The target was a carrier domain-containing protein from a Planctomycetota bacterium.

Target sequence: MVSVSQVALMIEEAIQAVPGSVDDSIRLGNLDGWDSMGLVIFIELVKEKAGAELSVHGLRACGSCADVQQLILAADSN

Starting antibody Fv, numbered sequentially along each chain: VH: QVQLVQSGAELKKPGSSVKVSCKASGYTFTDGFINWVKQAPGQGLEWIGRIDPGDDNTHYNQDFKDKATLTVDKSTNTAYMELSSLRSEDTAVYYCARNESIYFDDWGQGTLVTVSS VL: DIQMTQSPSTLSASVGDRVTITCKASENIYKFLSWYQQKPGKAPKLLIYGASNLQTGVPSRFSGSGSGTDFTLTISSLQPDDFATYYCGQLYAGTATFGQGTKVEVK

Folding the sequences together gives this model.
């Protein structure tokens, strides 16, 4: 399934960050570009790459890449 | 049914400003973004910027950063674009457009702004 | 910013013709491309989202394909209502960009 590192890479891509700038220990609240539009783009990337459908509300509750990973895994198991 | 209804045509003199409105209905106003798009006569579509009505966060095309200001009034479900220091090259039809995901699902009817002396 | 290049700029066609319009993105945008139709004096209208999904109410003679950087809009049998200008567009990169447009006009 998706790893925490893969989540970080997808976040990095969704917000157009410099490669390598989003590590899997970062606090998402400190991340420029992780805003409402960044979340919408991330939702589309996760759907494309992992087949999971997430919501903005669920993602706003996530503080870390690990939280996002758990959200993706929960969406997949259903 | 989603509707975006824009204010009427404007005839302005160079150096003045104009504020175009876009009244949204048929959905929860904070569930999506309002974008503004310029179309000069005979030309294509050029994105100006977007605003998130939920938190007033804005993102601008660099070419319009000093020209356009985007705001919303949540009490009337209305988005606004103000164009400042109008010049003849600002003559265009301006559209508001809504996206919820990464596509422009809904468009206003357009507002012609004509700048002439 | 992601540049979108459409081809051709103008296309002359007759009713019944198969019409093909291409759009090339300067960077990978996966399938995150939309096609819009605009008639004179009217707002653009979403035809296709996610490269190949028809928007509600769009006739089935419209189809889209492609991913990555190369995309195609096809009209299988052109109808009088289809003479219009078509734009590809993307919102994936945050800064939205459109192709320059393809005008489909009567031969």
């Amino acid at each position: 399934m998706v790893s925490v590192s893969q989540v970080a890479l997808m976040i990095e891509e969704a917000i157009q960050a410099v490669p390598g700038s989003v590590d899997d220990s970062i606090r998402l609240g400190n991340l420029d570009g992780w805003d409402s539009m960044g979340l919408v783009i991330f939702i589309e990337l996760v759907k494309e790459k992992a087949g999971a459908e997430l919501s903005v509300h669920g993602l706003r509750a996530c503080g870390s890449c690990a939280d996002v990973q758990q959200l993706i895994l929960a969406a997949d198991s259903n | 049914q989603v509707q975006l209804v824009q204010s009427g045509a404007e005839l302005k003199k160079p150096g003045s400003s104009v504020k175009v409105s876009c009244k949204a209905s048929g959905y929860t106003f904070t569930d999506g973004f309002i974008n503004w798009v310029k179309q000069a006569p005979g030309q294509g579509l050029e994105w100006i910027g977007r605003i998130d009505p939920g938190d007033d966060n804005t993102h601008y095309n660099q070419d319009f950063k000093d020209k356009a200001t985007l705001t919303v009034d949540k009490s009337t479900n209305t988005a606004y674009m103000e164009l400042s220091s109008l010049r003849s090259e600002d003559t265009a039809v301006y559209y508001c457009a809504r996206n919820e995901s990464i596509y422009f699902d809904d468009w206003g009817q357009g507002t012609l702004v004509t700048v002439s002396s | 910013d992601i540049q979108m290049t459409q081809s051709p700029s103008t296309l002359s066609a007759s009713v019944g013709d198969r019409v093909t319009i291409t759009c090339k993105a300067s960077e990978n945008i996966y399938k995150f491309l939309s096609w819009y139709q605009q008639k004179p004096g009217k707002a653009p209208k979403l035809l296709i989202y996610g490269a190949s999904n028809l928007q509600t109410g769009v006739p089935s003679r419209f189809s889209g394909s492609g991913s990555g950087t190369d995309f195609t809009l096809t009209i299988s049998s052109l109808q009088p209502d289809d003479f219009a200008t078509y734009y590809c567009g993307q919102l994936y990169a945050g800064t939205a960009t459109f192709g320059q447009g393809t005008k489909v006009e009567v031969k």

All structures and effects on binding described here were predicted by computation, and none was measured in an experiment.

## Round 1: Heavy-chain 57 and light-chain 92

Heavy-chain N57->I and light-chain Y92->F were together predicted to be beneficial. In CDR-L3, Y92 had hydrogen-bonded to target E13 and rested against I41. Phenylalanine, lacking the hydroxyl, gave up that bond, but its ring lay against target E13, I41 and L45. In CDR-H2, position 57 only grazed target D35 before and after.

A less polar ring plausibly suited the hydrophobic helix surface at I41 and L45, although neither swap could be credited alone. Both entered the working design.

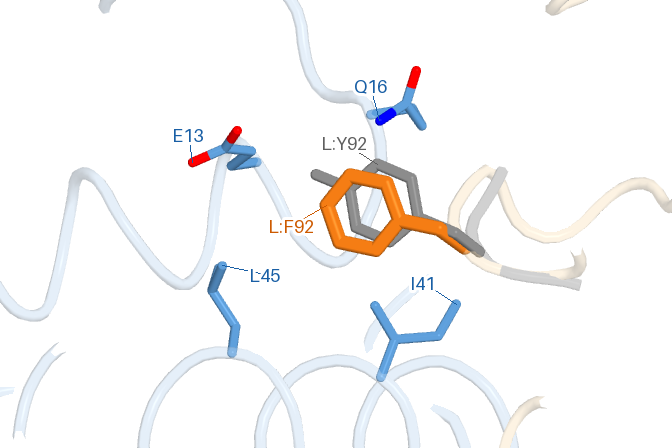
Light-chain Y92->F, with the old side chain in gray, the new one in orange and target E13, Q16, I41 and L45 in blue. Dashes in these pictures mark polar contacts in a single prediction; the text follows the consensus of the predictions, so the two can differ.

## Round 2: Light-chain 92

Light-chain F92->L came out far behind the working design in the prediction. Where phenylalanine had covered target E13, I41 and L45, leucine only brushed I41, and the binding pose shifted. Both side chains are hydrophobic, so the site appeared to depend on the reach and flat face of the ring. F92 was retained.

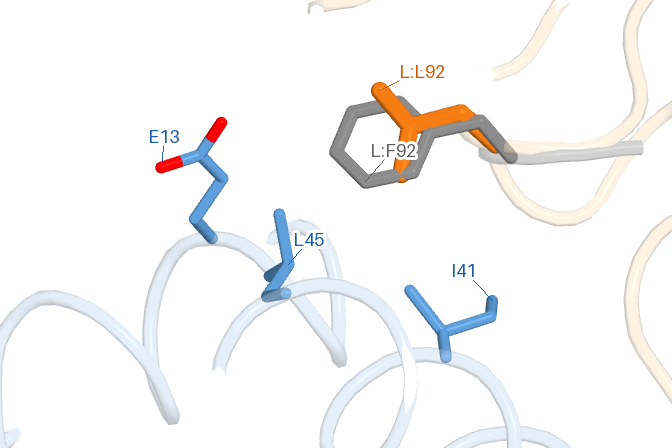
Light-chain F92->L beside target E13, I41 and L45.

## Round 3: Heavy-chain 52 and light-chain 92

The pairing of heavy-chain D52->Q with light-chain F92->V was predicted to be strongly deleterious and was dropped. Glutamine preserved the hydrogen bond from CDR-H2 to target S36. The short, branched valine, however, traded the packing of F92 for glancing contacts with target Q16 and I41, and light-chain Y30 lost its packing against target E48. Removal of the ring was the likelier cause, given round 2, though glutamine may have contributed.

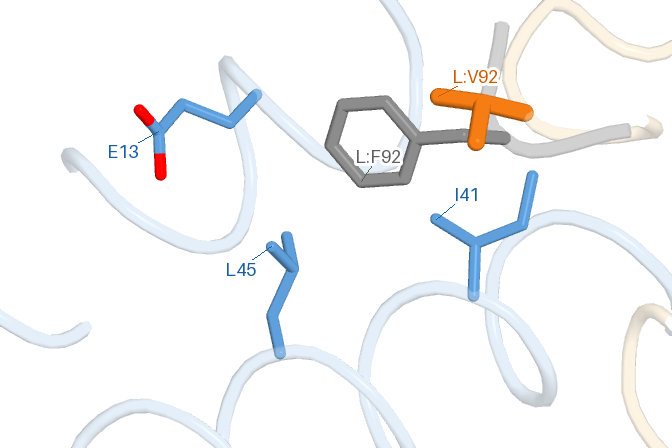
Light-chain F92->V near target E13, I41 and L45.

## Round 4: Light-chain 93

Light-chain A93->Y was predicted to be neutral. The alanine in CDR-L3 had scarcely reached target Q16, whereas tyrosine lay against Q16 and E13 and hydrogen-bonded to the latter. Meanwhile, neighboring light-chain F92 lost its packing with target E13 and L45. The new contacts seemed merely to offset the lost ones, and the working design kept A93.

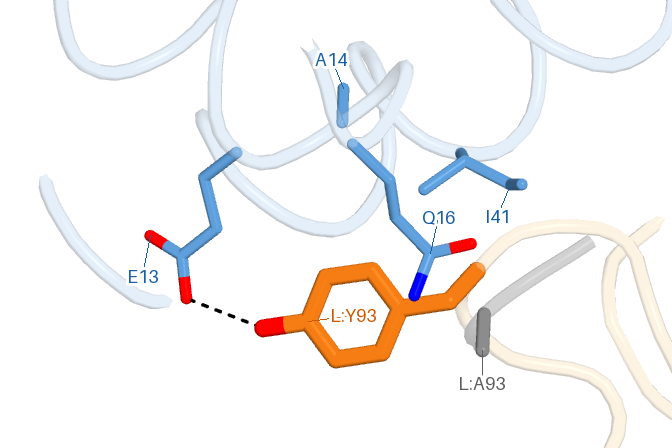
Light-chain A93->Y with target E13, A14, Q16 and I41.

## Round 5: Heavy-chain 52 and 99

Heavy-chain D52->T and N99->V came out behind in the prediction. Threonine stayed just within reach of target S36 but lacked the hydrogen bond that aspartate had made. In CDR-H3, N99 had lightly touched target M37, while valine found no steady contact. The missing bond offered a reasonable explanation, but the swaps were not tested separately. Neither was kept.

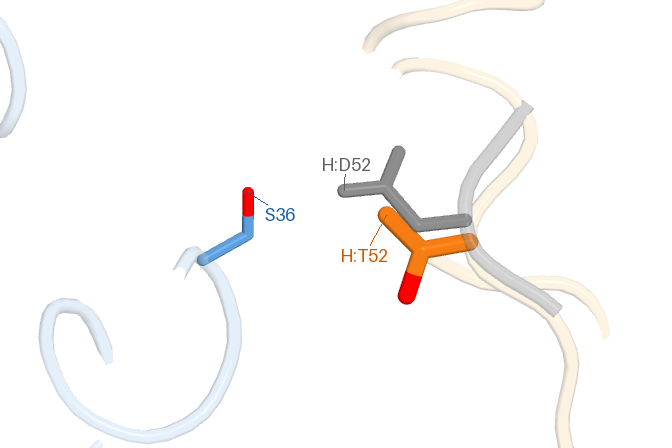
Heavy-chain D52->T next to target S36.

## Round 6: Heavy-chain 102 and light-chain 94

With heavy-chain I102->L and light-chain G94->R, the variant came out ahead in the prediction and became the working design. Leucine in CDR-H3 sat against target I41 and E44, as isoleucine had. In CDR-L3, glycine had only skimmed target I41, but arginine stretched along I15, Q16 and G33. It formed a backbone hydrogen bond with Q16, a hydrogen bond to the backbone of G33 and a salt bridge with target D35. Light-chain F32 lost its packing against target L45.

The long, positively charged arginine appeared well matched to a loop carrying an acidic residue, but a better fit of leucine could also have produced the gain.

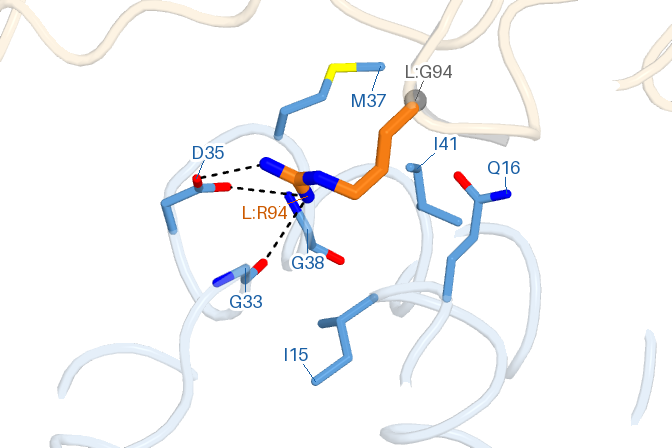
Light-chain G94->R among target I15, Q16, G33, D35 and I41.

## Round 7: Light-chain 30 and 92

Light-chain Y30->H combined with F92->L was predicted to be harmful. Y30 in CDR-L1 had hydrogen-bonded to target E13 and K49 while lying across E13, L45, E48 and K49. The smaller histidine kept only the bond to E13 and the packing with L45. Leucine at 92 made just faint contact with target E13, I41 and L45. Reduced coverage of the target helices probably explained the result, and both swaps were discarded.

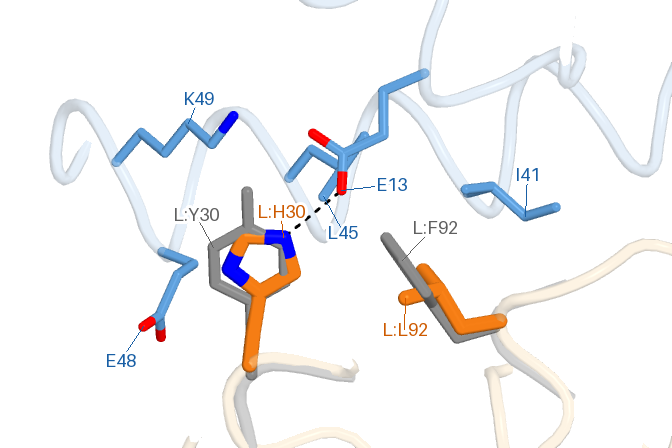
Light-chain Y30->H and F92->L facing target E13, I41, L45, E48 and K49.

## Round 8: Heavy-chain 57

The swap of heavy-chain I57->K was predicted to be harmless, but brought no advantage. Like isoleucine, lysine made only marginal contact with target D35, and no salt bridge appeared. Placing opposite charges near each other did not ensure that they paired. I57 stayed in the working design.

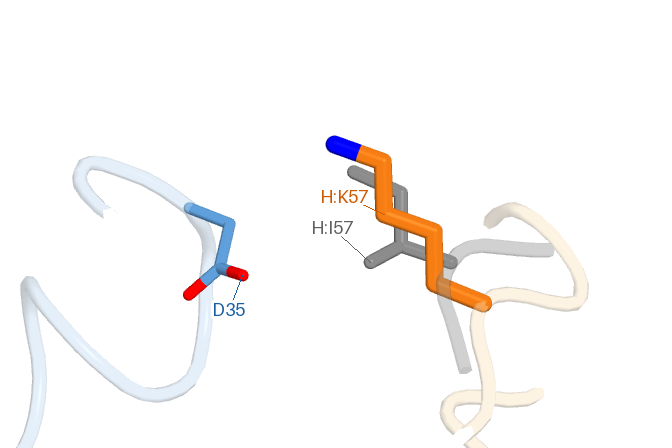
Heavy-chain I57->K near target D35.

## Round 9: Heavy-chain 33

Heavy-chain F33->Y was predicted to be very harmful. F33 in CDR-H1 had nestled against target S36, M37 and V40. Tyrosine kept these contacts and added a hydrogen bond to the S36 backbone, while heavy-chain L102 lost its packing with target I41.

The contacts alone did not explain so large a penalty. A hydroxyl needs room and must shed water to enter an interface, and those costs may have exceeded the value of the new bond. F33 was retained.

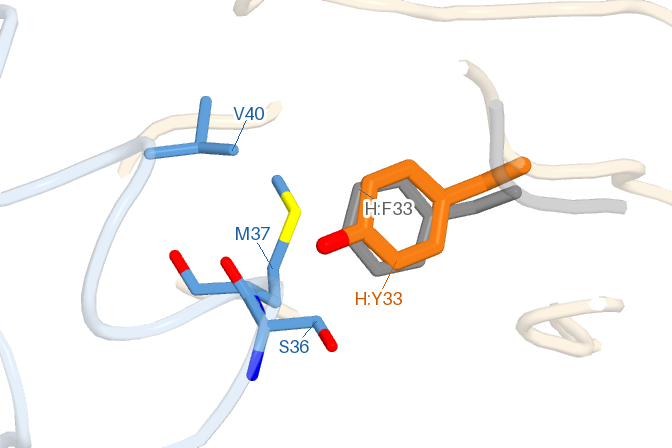
Heavy-chain F33->Y against target S36, M37 and V40.

## Round 10: Light-chain 32 and 91

In the prediction, light-chain F32->Q with L91->W came out far behind. F32 in CDR-L1 had lain against target E44 and E48, but glutamine covered only E44. Tryptophan in CDR-L3 pressed against target M37, where leucine had merely grazed M37 and I41.

Contacts also changed elsewhere. Heavy-chain L102 took over target V40 from heavy-chain F33, light-chain K31 reached target E48, and light-chain R94 gained target I41 but lost its backbone hydrogen bond with Q16. Either the missing ring at 32 or the added bulk at 91 could have unsettled the fit, and neither swap was kept.

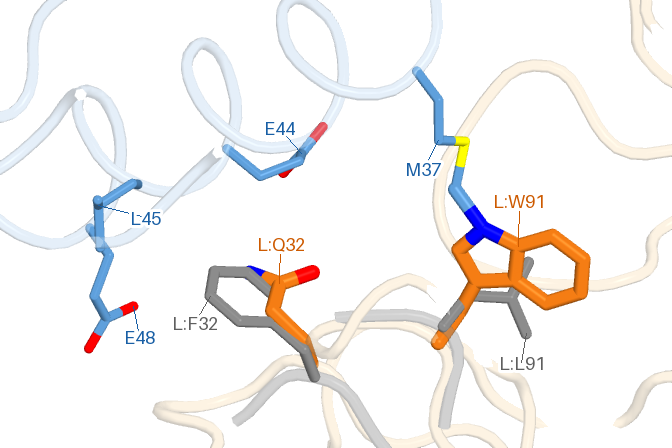
Light-chain F32->Q and L91->W with target M37, E44, L45 and E48.

## Round 11: Heavy-chain 102

Heavy-chain L102->R was predicted to be severely deleterious. Leucine had rested on target I41 and E44, but the arginine variant could not be placed reliably, so its contacts were unknown. A long, charged side chain may have been hard to accommodate beside hydrophobic I41, even with acidic E44 nearby. The working design kept L102.

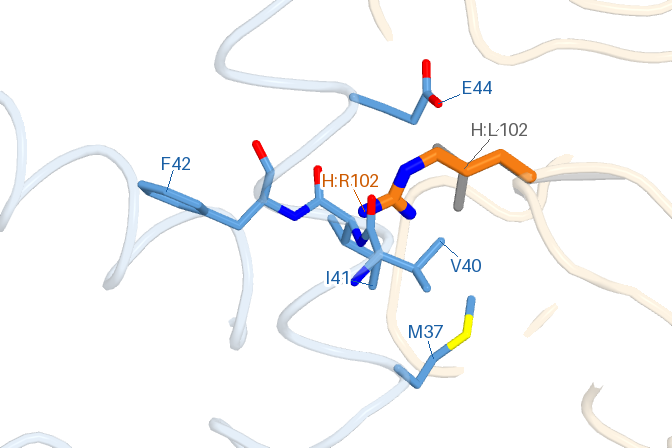
Heavy-chain L102->R laid onto the working design's pose, with target M37, V40, I41, F42 and E44.

## Round 12: Light-chain 95

Light-chain T95->P was predicted to be helpful and was carried forward. Threonine had made slight contact with target Q16, and proline had no steady contact at all. Adjacent light-chain R94 even lost its hydrogen bond to the target G33 backbone and its salt bridge with D35.

The contacts therefore did not account for the gain. Because proline restricts backbone rotation, one possibility was that it held CDR-L3 in a favorable shape.

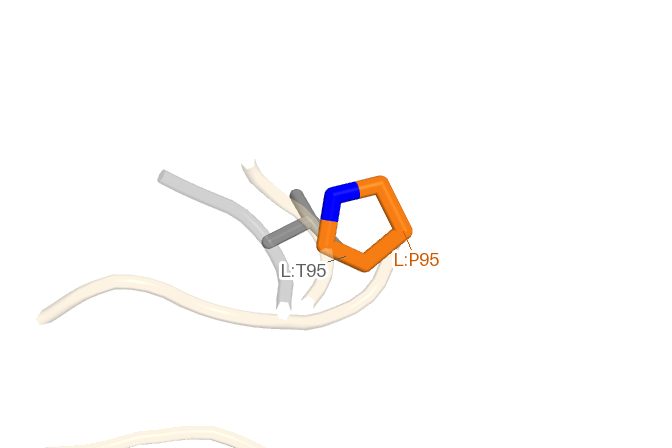
Light-chain T95->P, with no target residue close enough to be drawn.

## Round 13: Light-chain 92 and 93

Together, light-chain F92->Y and A93->G were predicted to be deleterious. Tyrosine regained the hydrogen bond to target E13 and still lay against E13, I41 and L45, while glycine, like alanine, only brushed target Q16. No lost contact explained the outcome. Partial burial of the hydroxyl may have been costly, or glycine may have loosened the loop. The working design was unchanged.

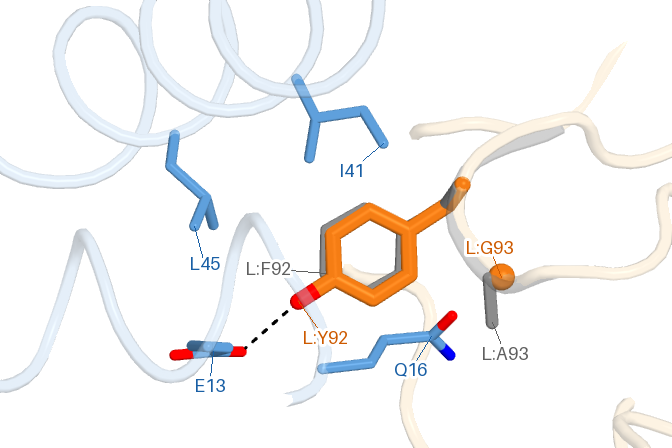
Light-chain F92->Y and A93->G beside target E13, Q16, I41 and L45.

## Round 14: Heavy-chain 33

Heavy-chain F33->Y, now made with light-chain P95 in place, came out far behind in the prediction. Tyrosine hydrogen-bonded to target S36 and to the backbone of S36 and M37, but gave up packing with V40. Heavy-chain L102 picked up that contact, and light-chain F32 lost target E48. As in round 9, added hydrogen bonding apparently failed to compensate for disturbed packing, and the swap was rejected.

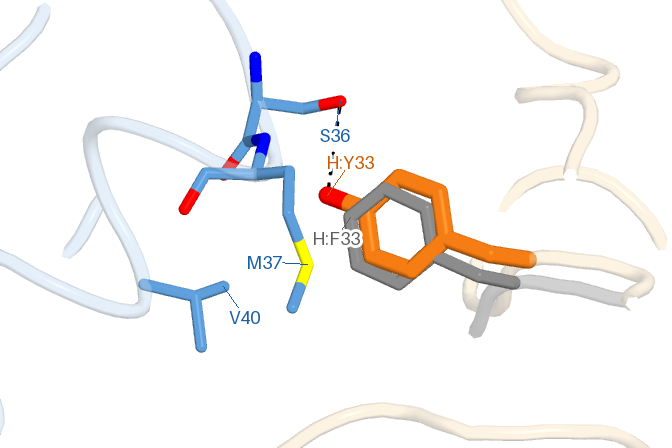
Heavy-chain F33->Y alongside target S36, M37 and V40.

## Round 15: Heavy-chain 33 and light-chain 92

Combining heavy-chain F33->Y with light-chain F92->Y was predicted to be highly harmful. Each tyrosine exchanged packing for a hydrogen bond: Y33 bonded to target S36 but left V40, and Y92 bonded to target E13 but rested only on I41. Heavy-chain L102 again gained target V40, while light-chain Y30 lost its bond to target K49 and light-chain F32 lost target E48. Y33 had carried a large penalty on its own, so the share due to Y92 was uncertain. Both phenylalanines stayed.

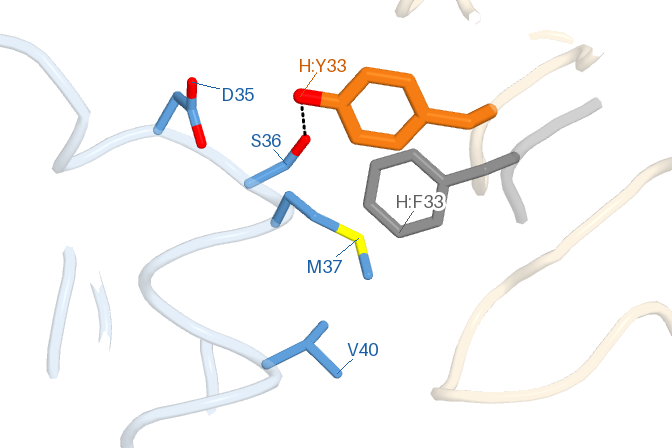
Heavy-chain F33->Y with target D35, S36, M37 and V40.

## Round 16: Light-chain 30 and 32

Light-chain Y30->I and F32->E were predicted to be strongly deleterious and were not adopted. Between them, the rings had covered target E13, E44, L45, E48 and K49 in the working design. The variant yielded no trustworthy pose from which to read new contacts. Loss of aromatic surface was a plausible cause, as was repulsion between the new glutamate and target E44 and E48.

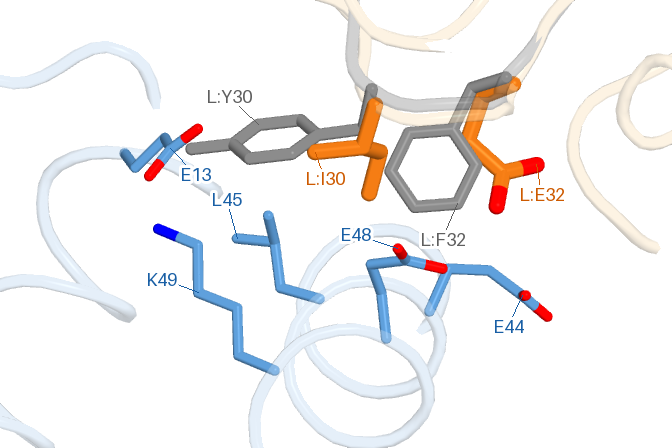
Light-chain Y30->I and F32->E with target E13, E44, L45, E48 and K49.

## Round 17: Heavy-chain 102 and light-chain 32

A variant carrying heavy-chain L102->Y and light-chain F32->I came out far behind in the prediction. Both new side chains met target E44, but position 102 lost I41, and position 32 lost L45 and E48. In the heavy chain, F33 also lost target V40, and H59 and S101 lost their hydrogen bonds to target D35 and E44, respectively. Such scattered losses suggested a poorer overall match in shape, and the pair was set aside.

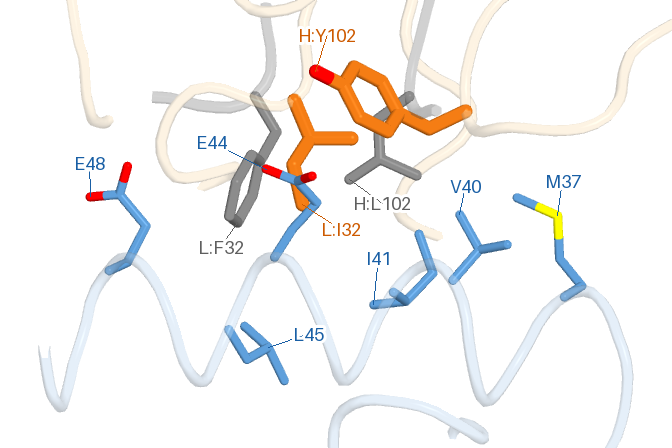
Heavy-chain L102->Y and light-chain F32->I near target M37, V40, I41, E44, L45 and E48.

## Round 18: Heavy-chain 33 and light-chain 32

Heavy-chain F33->D with light-chain F32->K was predicted to be very harmful. Aspartate hydrogen-bonded to target S36 but lacked the ring's packing with S36, M37 and V40, although heavy-chain D52 and L102 picked up S36 and V40, respectively. Lysine formed salt bridges with target E44 and E48, yet lay closely against only E44. Light-chain Y30 lost its packing with target E13 and K49, along with its bond to K49. Even complementary charge seemed unable to make up for the missing rings, and neither swap was kept.

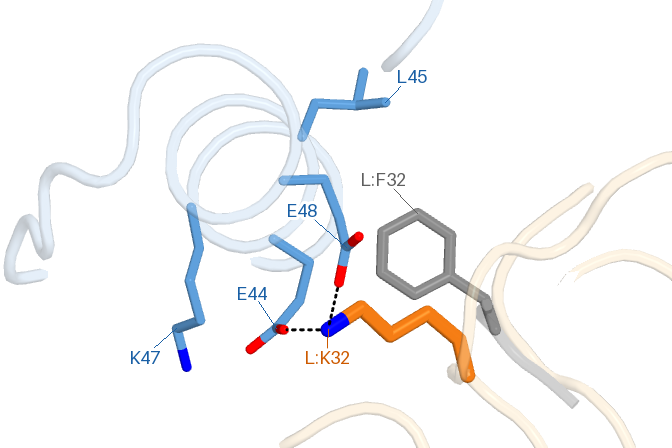
Light-chain F32->K facing target E44, L45, K47 and E48.

## The resulting design

The best design overall was the working design from round 12, which came out far ahead of the starting antibody in the prediction and had a confidently modelled interface. It carried heavy-chain N57->I and I102->L, with light-chain Y92->F, G94->R and T95->P.

Final sequence: VH: QVQLVQSGAELKKPGSSVKVSCKASGYTFTDGFINWVKQAPGQGLEWIGRIDPGDDITHYNQDFKDKATLTVDKSTNTAYMELSSLRSEDTAVYYCARNESLYFDDWGQGTLVTVSS VL: DIQMTQSPSTLSASVGDRVTITCKASENIYKFLSWYQQKPGKAPKLLIYGASNLQTGVPSRFSGSGSGTDFTLTISSLQPDDFATYYCGQLFARPATFGQGTKVEVK

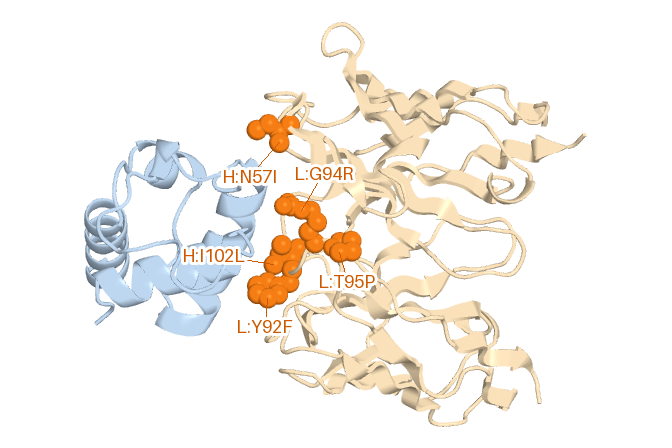
The whole final complex, with the target in pale blue, the binder in pale orange and the side chains that differ from the start as orange spheres.

## What the target wanted from a binder

The predictions favored close, largely aromatic packing along the target's helical surface from S36 to K49. In the heavy chain, this meant phenylalanine at 33 against target S36, M37 and V40, and an aliphatic residue such as leucine at 102 against I41 and E44. In the light chain, it meant tyrosine at 30 and phenylalanines at 32 and 92, gathered around target L45 and its neighbors.

Hydrogen bonds framed this packing, running from heavy-chain D52, H59 and S101 to target S36, D35 and E44, respectively, and from light-chain Y30 to target E13 and K49. The favored CDR-L3 included P95 and also R94, whose backbone hydrogen bond with target Q16 outlasted its salt bridge. Heavy-chain 57 tolerated lysine, and light-chain 93 tolerated tyrosine.

The predictions most clearly disfavored tyrosine at heavy-chain 33, arginine at heavy-chain 102 and a smaller aliphatic residue at light-chain 92. Every variant lacking light-chain Y30 or F32 also fell behind, though always with a second swap present. Overall, the predictions favored preserving the fit of these rings over trading it for extra hydrogen bonds or salt bridges.